# Fitting a minibinder to a Malassezia glutaredoxin-like protein

A protein surface that mixes charged and aromatic side chains poses an awkward chemical problem. Covering its rings can be favorable, but every charge pulled away from water in the process needs compensation. The site considered here, on a glutaredoxin-like protein from Malassezia, has arginines, a lysine and an aspartate alongside a tyrosine and histidines.

Target sequence: MARALSSCAQKPHLTLFTGTHCSLCDDMKEVLDTVRLTTPFTLALYNIRDDSAPNVKHWRRKYQYDIPVLHVRWGAARSEDDYGTELVRHRAEAGALAEALLRSRPSESQPSRV

The starting binder, 93 residues long: NELLRELRRALRRDWRFYKRVMRRFGIREARILDYEFEYSEEFGNWYADLKVRIDGREYSLKLEIEDGRFKPAELSPEEPEISEILAEIVRLQ

In silico complex, binder last:
Amino acid sequence: MARALSSCAQKPHLTLFTGTHCSLCDDMKEVLDTVRLTTPFTLALYNIRDDSAPNVKHWRRKYQYDIPVLHVRWGAARSEDDYGTELVRHRAEAGALAEALLRSRPSESQPSRV
Amino acid sequence: NELLRELRRALRRDWRFYKRVMRRFGIREARILDYEFEYSEEFGNWYADLKVRIDGREYSLKLEIEDGRFKPAELSPEEPEISEILAEIVRLQ
Repeated sequence: MARALSSCAQKPHLTLFTGTHCSLCDDMKEVLDTVRLTTPFTLALYNIRDDSAPNVKHWRRKYQYDIPVLHVRWGAARSEDDYGTELVRHRAEAGALAEALLRSRPSESQPSRV
Repeated sequence: NELLRELRRALRRDWRFYKRVMRRFGIREARILDYEFEYSEEFGNWYADLKVRIDGREYSLKLEIEDGRFKPAELSPEEPEISEILAEIVRLQ
């Protein structure tokens, strides 16, 4: 019971699109380690150079010159390949990323821009 | 057709920028030998399929229009040195 309450609506799932030999990807992982100290999330890595990854040719064409690219999903996955929406690409600062992550949360108190 | 004229103008503008960045990285020759515009149903977007000569070698370079600019999508055959320059172009745009 308690495990289910912590898994979806309250904790975002992040997907980091990465490749091999990617120093910017390593930098982003370090930023995410810092963000995690104050802002909980789950994280999956998607390696666009892994030929066995789901739909990898699509994501390689889309992101191979942009990695790292970070996506966020709030709530349950609609499919196995639901990587949510893009949050940031290339570089991020930990403070700004934490703020952007929290701003990305769906809000029931914002039905329109009031 | 007006869309194709706009795509050609964007390609000319953006290729000038590509060449400028390539020169900074030591590329001496970068030329478009041929190009074609295509619409991809899979990605819901327009692409420019280029044949280019870069320092004596020919490549197929696929560009996608994004926010009014052509960004690199695929290079064949793969060439790590050129791919890193293409990634730098994306970050500078």

All structures and outcomes here come from computational prediction, and real molecules may behave differently. Each candidate is made from the best design so far, called the reference, and ranked against it.

## Leu75Gly and Arg91Glu

Binder Leu75, in the fourth strand, grazes target Tyr65, while binder Arg91, in the second helix, rests against target Leu24 and His90. What happens when they become glycine and glutamate?

Prediction: The candidate ranks far worse and cannot be placed reliably on the target. Glycine may loosen the strand and glutamate may spoil the helix's packing, but their effects cannot be separated.

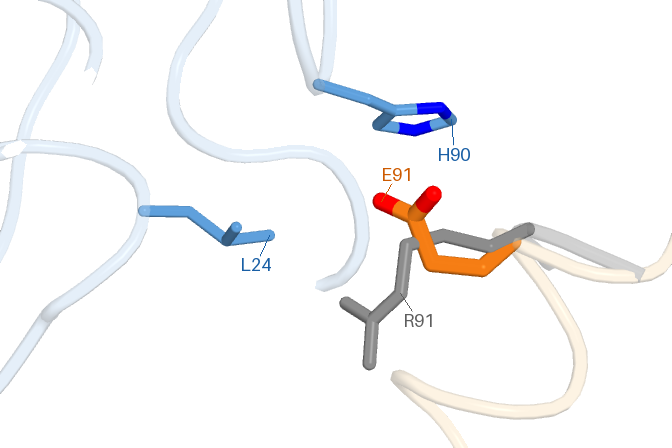
Arg91Glu near target Leu24 and His90, with the old side chain gray, the new one orange and target residues blue. In every panel, a dashed line is a polar contact in that particular model; the text follows the consensus of the predictions, so the two can differ.

## Ala87Val

In the binder's second helix, Ala87 lies against target Tyr65. How does the bulkier valine compare?

Prediction: It ranks better and becomes the reference. Valine keeps the tyrosine contact, and binder Arg91 gains a hydrogen bond to the backbone of target Ile67, so the benefit may come from a small shift in how the helix sits.

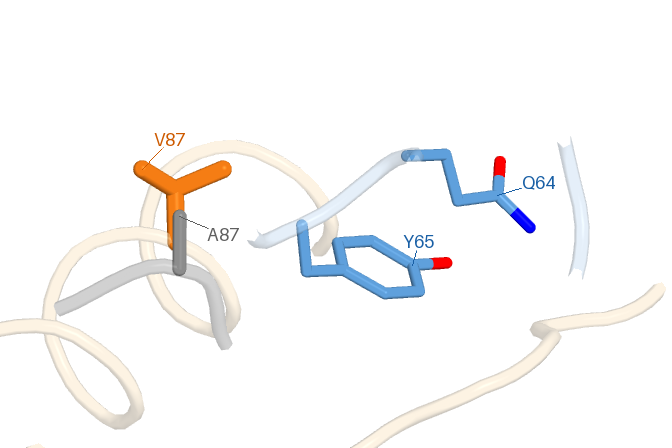
Ala87Val beside target Gln64 and Tyr65.

## Val90Leu

A turn further along, binder Val90 lightly touches target Tyr65, Asp66 and His90. What does the extra carbon of leucine do?

Prediction: The result ranks far worse, with no dependable arrangement of the complex. Light contact need not mean spare room, and this spot may require valine's compact shape.

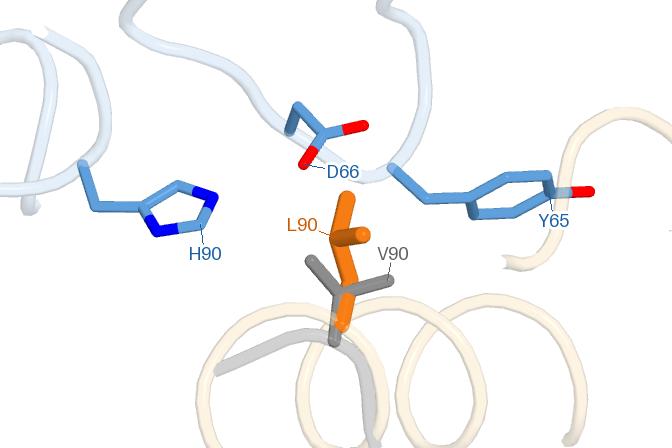
Val90Leu with target Tyr65, Asp66 and His90.

## Glu66Lys

Glu66, in the binder's third strand, forms a salt bridge with target Arg89. How does lysine fare in its place?

Prediction: Lysine ranks far worse, and the binder's position becomes uncertain. The likely cause is that reversing the charge turns attraction to the arginine into repulsion.

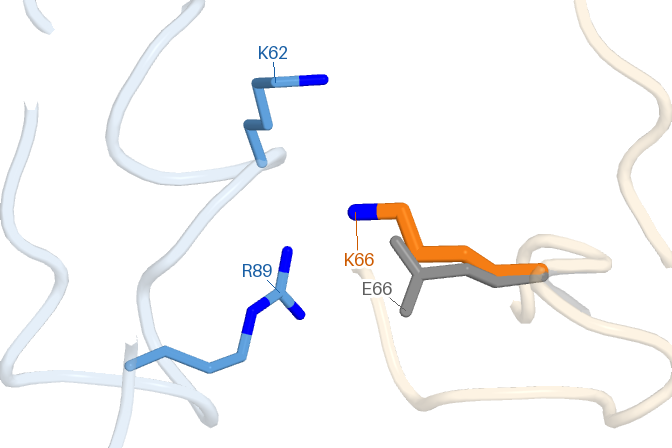
Glu66Lys near target Lys62 and Arg89.

## Lys71Ser

From the fourth strand, binder Lys71 forms a salt bridge with target Asp66 and a hydrogen bond to the backbone of target Lys62, while sitting near the like charge of target Arg89. What follows from shortening it to serine?

Prediction: This candidate ranks far worse and yields no convincing complex. Serine is probably too short to reach either partner, a loss that seems to outweigh any relief from repulsion.

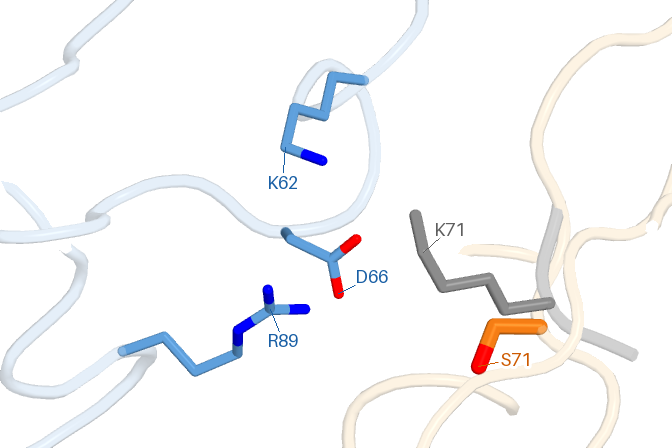
Lys71Ser with target Lys62, Asp66 and Arg89.

## Phe43Leu

Phe43, in a binder loop, presses against target His58 and Arg61. Leucine is also hydrophobic but has no ring. Where does it rank?

Prediction: It ranks worse. Leucine still meets target His58 but loses Arg61, and binder Glu42 loses its hydrogen bond to that histidine. A broad, flat ring probably spans the two target side chains more effectively.

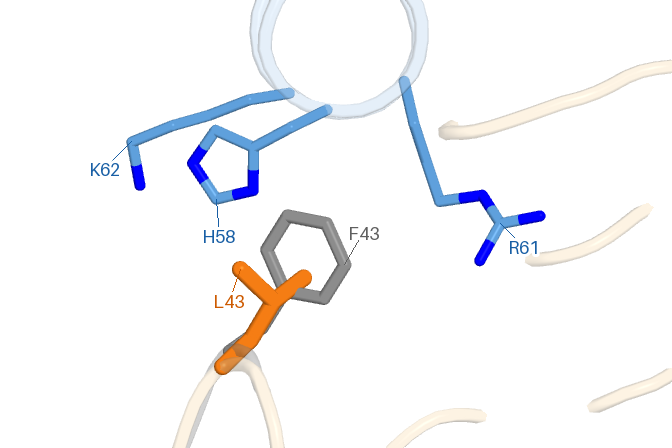
Phe43Leu beside target His58, Arg61 and Lys62.

## Pro72Glu and Val90Arg

Binder Pro72, in the fourth strand, sits against target Tyr65, and binder Val90 skirts target Tyr65, Asp66 and His90. What if both become charged, as glutamate and arginine?

Prediction: The pair ranks far worse, leaving no reliable contacts to inspect. Burying charges around the tyrosine may be costly, although either change alone could be responsible.

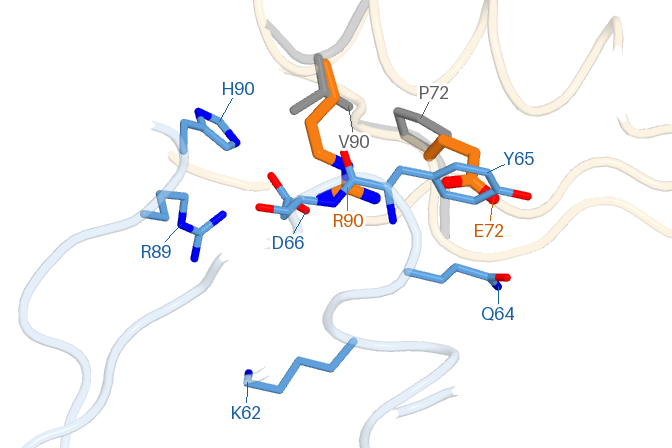
Pro72Glu and Val90Arg among target Lys62, Gln64, Tyr65, Asp66, Arg89 and His90.

## Tyr47Glu

In the current reference, Tyr47 of the binder's second strand only brushes target Arg61. What comes of exchanging its ring for a carboxylate?

Prediction: The change ranks better and is carried forward. Glu47 forms a salt bridge with the arginine, which plausibly contributes more than a glancing aromatic contact.

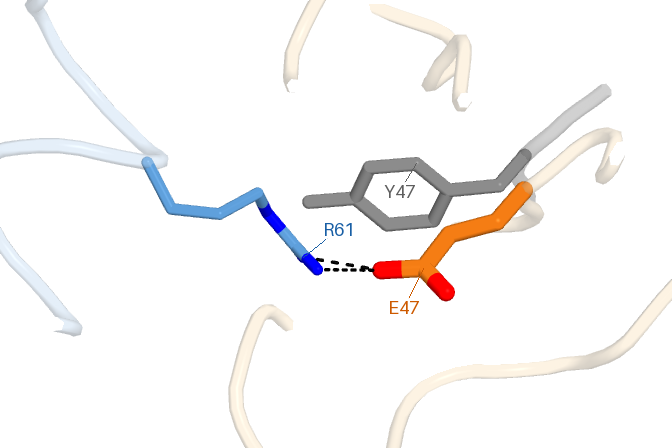
Tyr47Glu next to target Arg61.

## Glu64Ile

Binder Glu64, in the third strand, also forms a salt bridge with target Arg61. How does the design respond to nonpolar isoleucine here?

Prediction: It ranks better, giving a new reference. Ile64 has no consistent contact with the target, but binder Glu42 now pairs with the arginine. The old bridge may have been dispensable with other glutamates nearby, and isoleucine's branched side chain generally suits a strand.

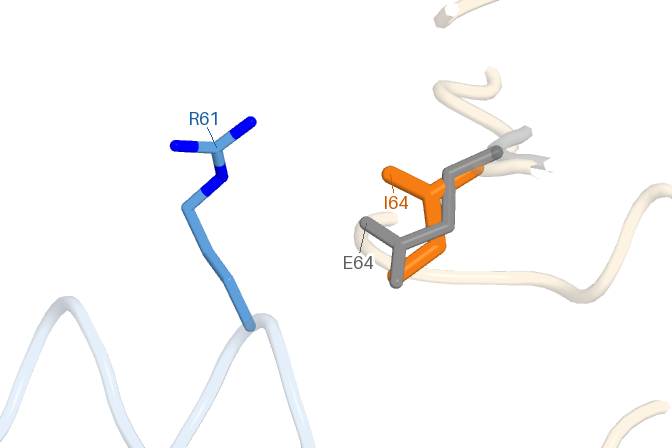
Glu64Ile with target Arg61.

## Phe43Arg

The ring of binder Phe43 now lies across target His58, Arg61 and Lys62. Arginine also has a flat end group, but a charged one. What is its effect?

Prediction: Arginine ranks far worse, and no trustworthy placement emerges. It probably sacrifices the ring's packing while bringing positive charge to an already positive patch.

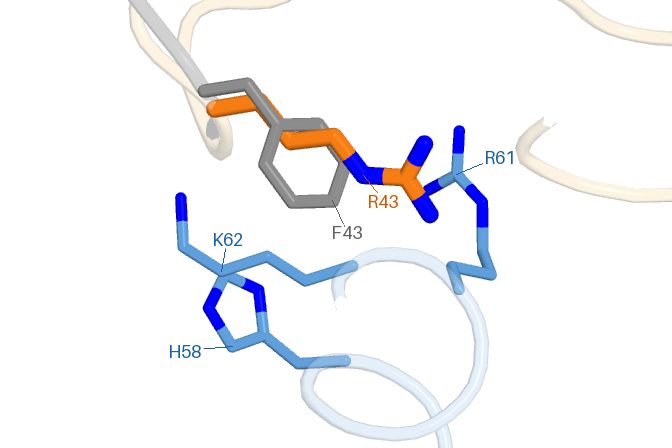
Phe43Arg near target His58, Arg61 and Lys62.

## Leu75Ala and Val90Thr

Binder Leu75 makes marginal contact with target Tyr65, and binder Val90 now rests against that same residue. Alanine shortens the first, while threonine adds a hydroxyl at the second with little change in shape. How does the combination do?

Prediction: Together they rank far worse, with the binding geometry unresolved. A polar group may be unwelcome beside the ring, or trimming leucine may remove support within the binder. This candidate cannot distinguish the two.

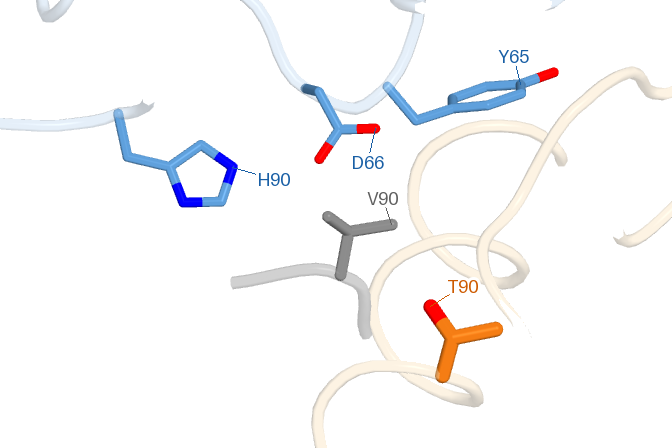
Val90Thr beside target Tyr65, Asp66 and His90.

## Pro72Ser

Binder Pro72 still contacts target Tyr65. What happens with small, polar serine as the only change?

Prediction: Serine ranks far worse, and the binder has no clear position on the target. Proline's ring probably supplies both a nonpolar face for the tyrosine and a restraint on the backbone, neither of which serine offers.

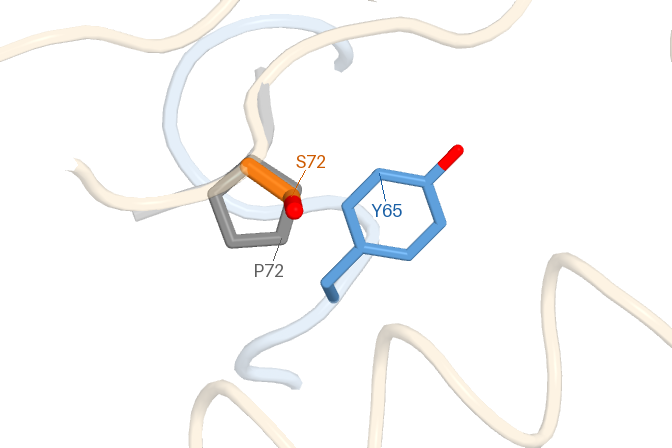
Pro72Ser next to target Tyr65.

## Glu84Arg and Val87Ala

In the binder's second helix, Glu84 has no lasting target contact, and Val87 leans on target Tyr65. What if the first becomes arginine and the second returns to alanine?

Prediction: The candidate ranks better, and both changes are kept. Ala87 still meets the tyrosine, and Arg84 finds no regular partner on the target, so the contacts do not explain the gain. Valine's earlier advantage makes the arginine a plausible source, but it is not tested alone.

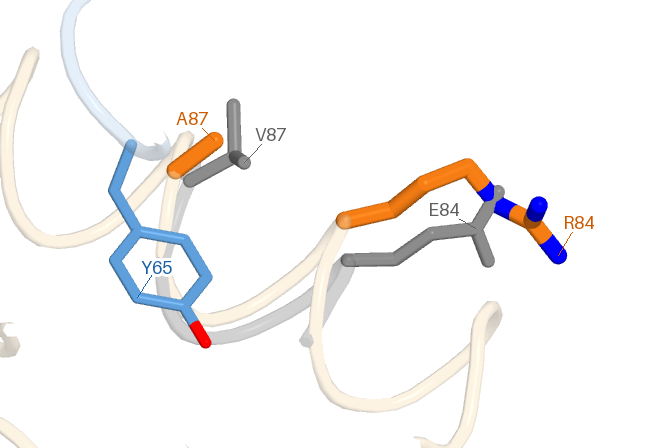
Glu84Arg and Val87Ala with target Tyr65.

## Lys62Ala

The binder's own Lys62, in the third strand, lies against target Arg61 in the starting design but has no persistent target contact in the reference. Does cutting it back to alanine matter?

Prediction: Alanine ranks better and joins the reference. It only just reaches the arginine, so the benefit more likely comes from removing a positive charge near that residue and its glutamate partners.

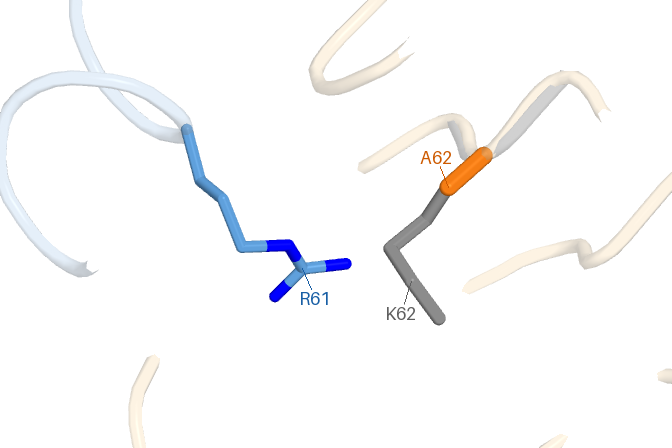
Binder Lys62Ala near target Arg61.

## Glu66Arg

Binder Glu66 pairs with target Arg89 but also sits close to the negative charge of target Asp66. How does arginine fare between these neighbors?

Prediction: It ranks worse. The new arginine bridges to target Asp66 but faces the like charge of target Arg89. Binder Lys71 also loses its contacts with target Asp66 and the backbone of target Lys62, suggesting that the new bridge displaces a more useful arrangement.

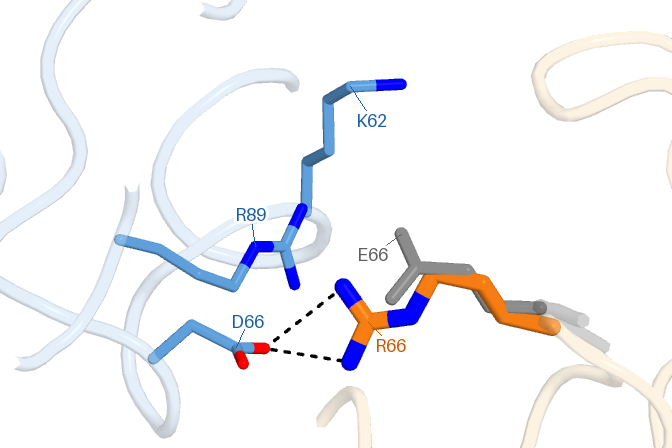
Glu66Arg with target Lys62, Asp66 and Arg89.

## Glu78Asp

From a binder loop, Glu78 forms a salt bridge with target Arg49. What does the same charge do on a shorter side chain?

Prediction: The ranking is about the same, and the reference keeps glutamate. Aspartate makes no sustained target contact, which suggests that this bridge contributes little, perhaps because water competes for both charges.

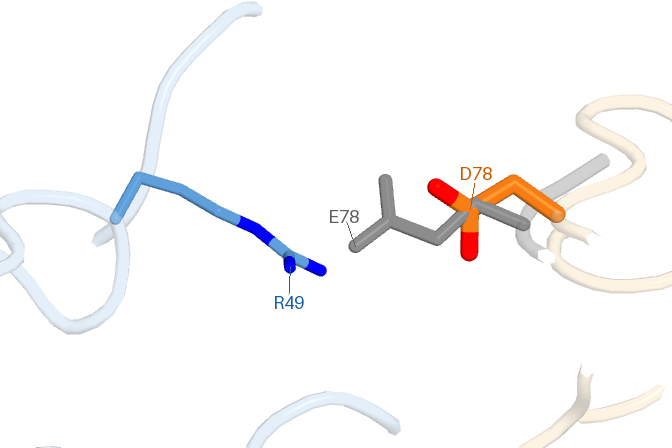
Glu78Asp near target Arg49.

## Arg91Val

Binder Arg91 extends from the second helix to lie against target Leu24 and His90. How does short, hydrophobic valine compare?

Prediction: Valine ranks worse and is not kept. It touches target His90 but no longer Leu24, and added packing between binder Val90 and target Tyr65 does not make up the difference. Arginine's reach appears to matter here.

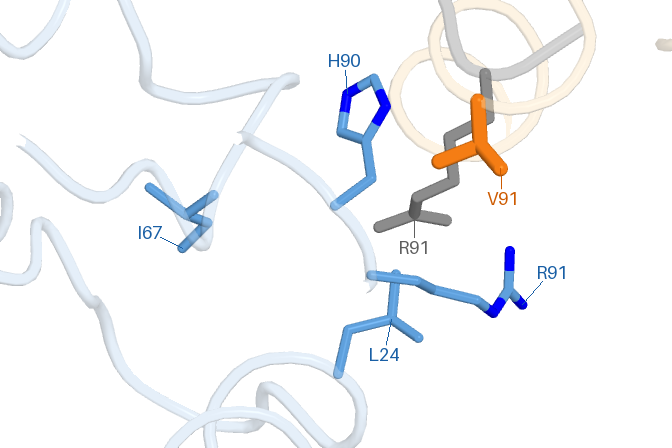
Binder Arg91Val with target Leu24, Ile67, His90 and the target's own Arg91.

## What this target wants from a binder

The best design is the reference established by Lys62Ala. It carries Tyr47Glu, Lys62Ala, Glu64Ile and Glu84Arg, with position 87 back at alanine. It ranks far better than the start, and its interface is predicted with confidence.

Its sequence: NELLRELRRALRRDWRFYKRVMRRFGIREARILDYEFEYSEEFGNWEADLKVRIDGREYSLALIIEDGRFKPAELSPEEPEISRILAEIVRLQ

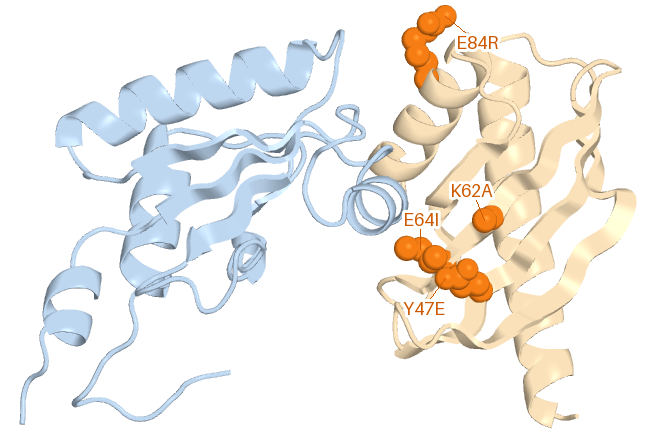
The whole final complex, with the target pale blue, the binder pale orange and side chains that differ from the start as orange spheres.

The predictions favor a close-fitting nonpolar surround for target Tyr65, supplied by binder Pro72, Leu86 and Ala87, with Val90 nearby. Serine at 72 and leucine at 90 are each enough to lower the ranking sharply. The backbone adds to this region through hydrogen bonds from binder Ala73 to target Gln64 and from binder Leu75 to target Tyr65. Shrinking Leu75 looks risky, although it is tested only alongside other changes.

Around target Arg61, the favored binder has an aromatic ring at 43 and glutamates at 42, 47 and 74, with uncharged residues at 62 and 64. Binder Lys71 and Glu66 provide opposite charges for target Asp66 and Arg89 respectively, and the long binder Arg91 spans target Leu24 and His90.

The predictions argue against positive charge at binder positions 43 and 66, and against short side chains at 71 and 91. They also give no reason to preserve every salt bridge: those from binder positions 64 and 78 can be lost without harming the ranking, so each charge pair is best judged together with its neighbors.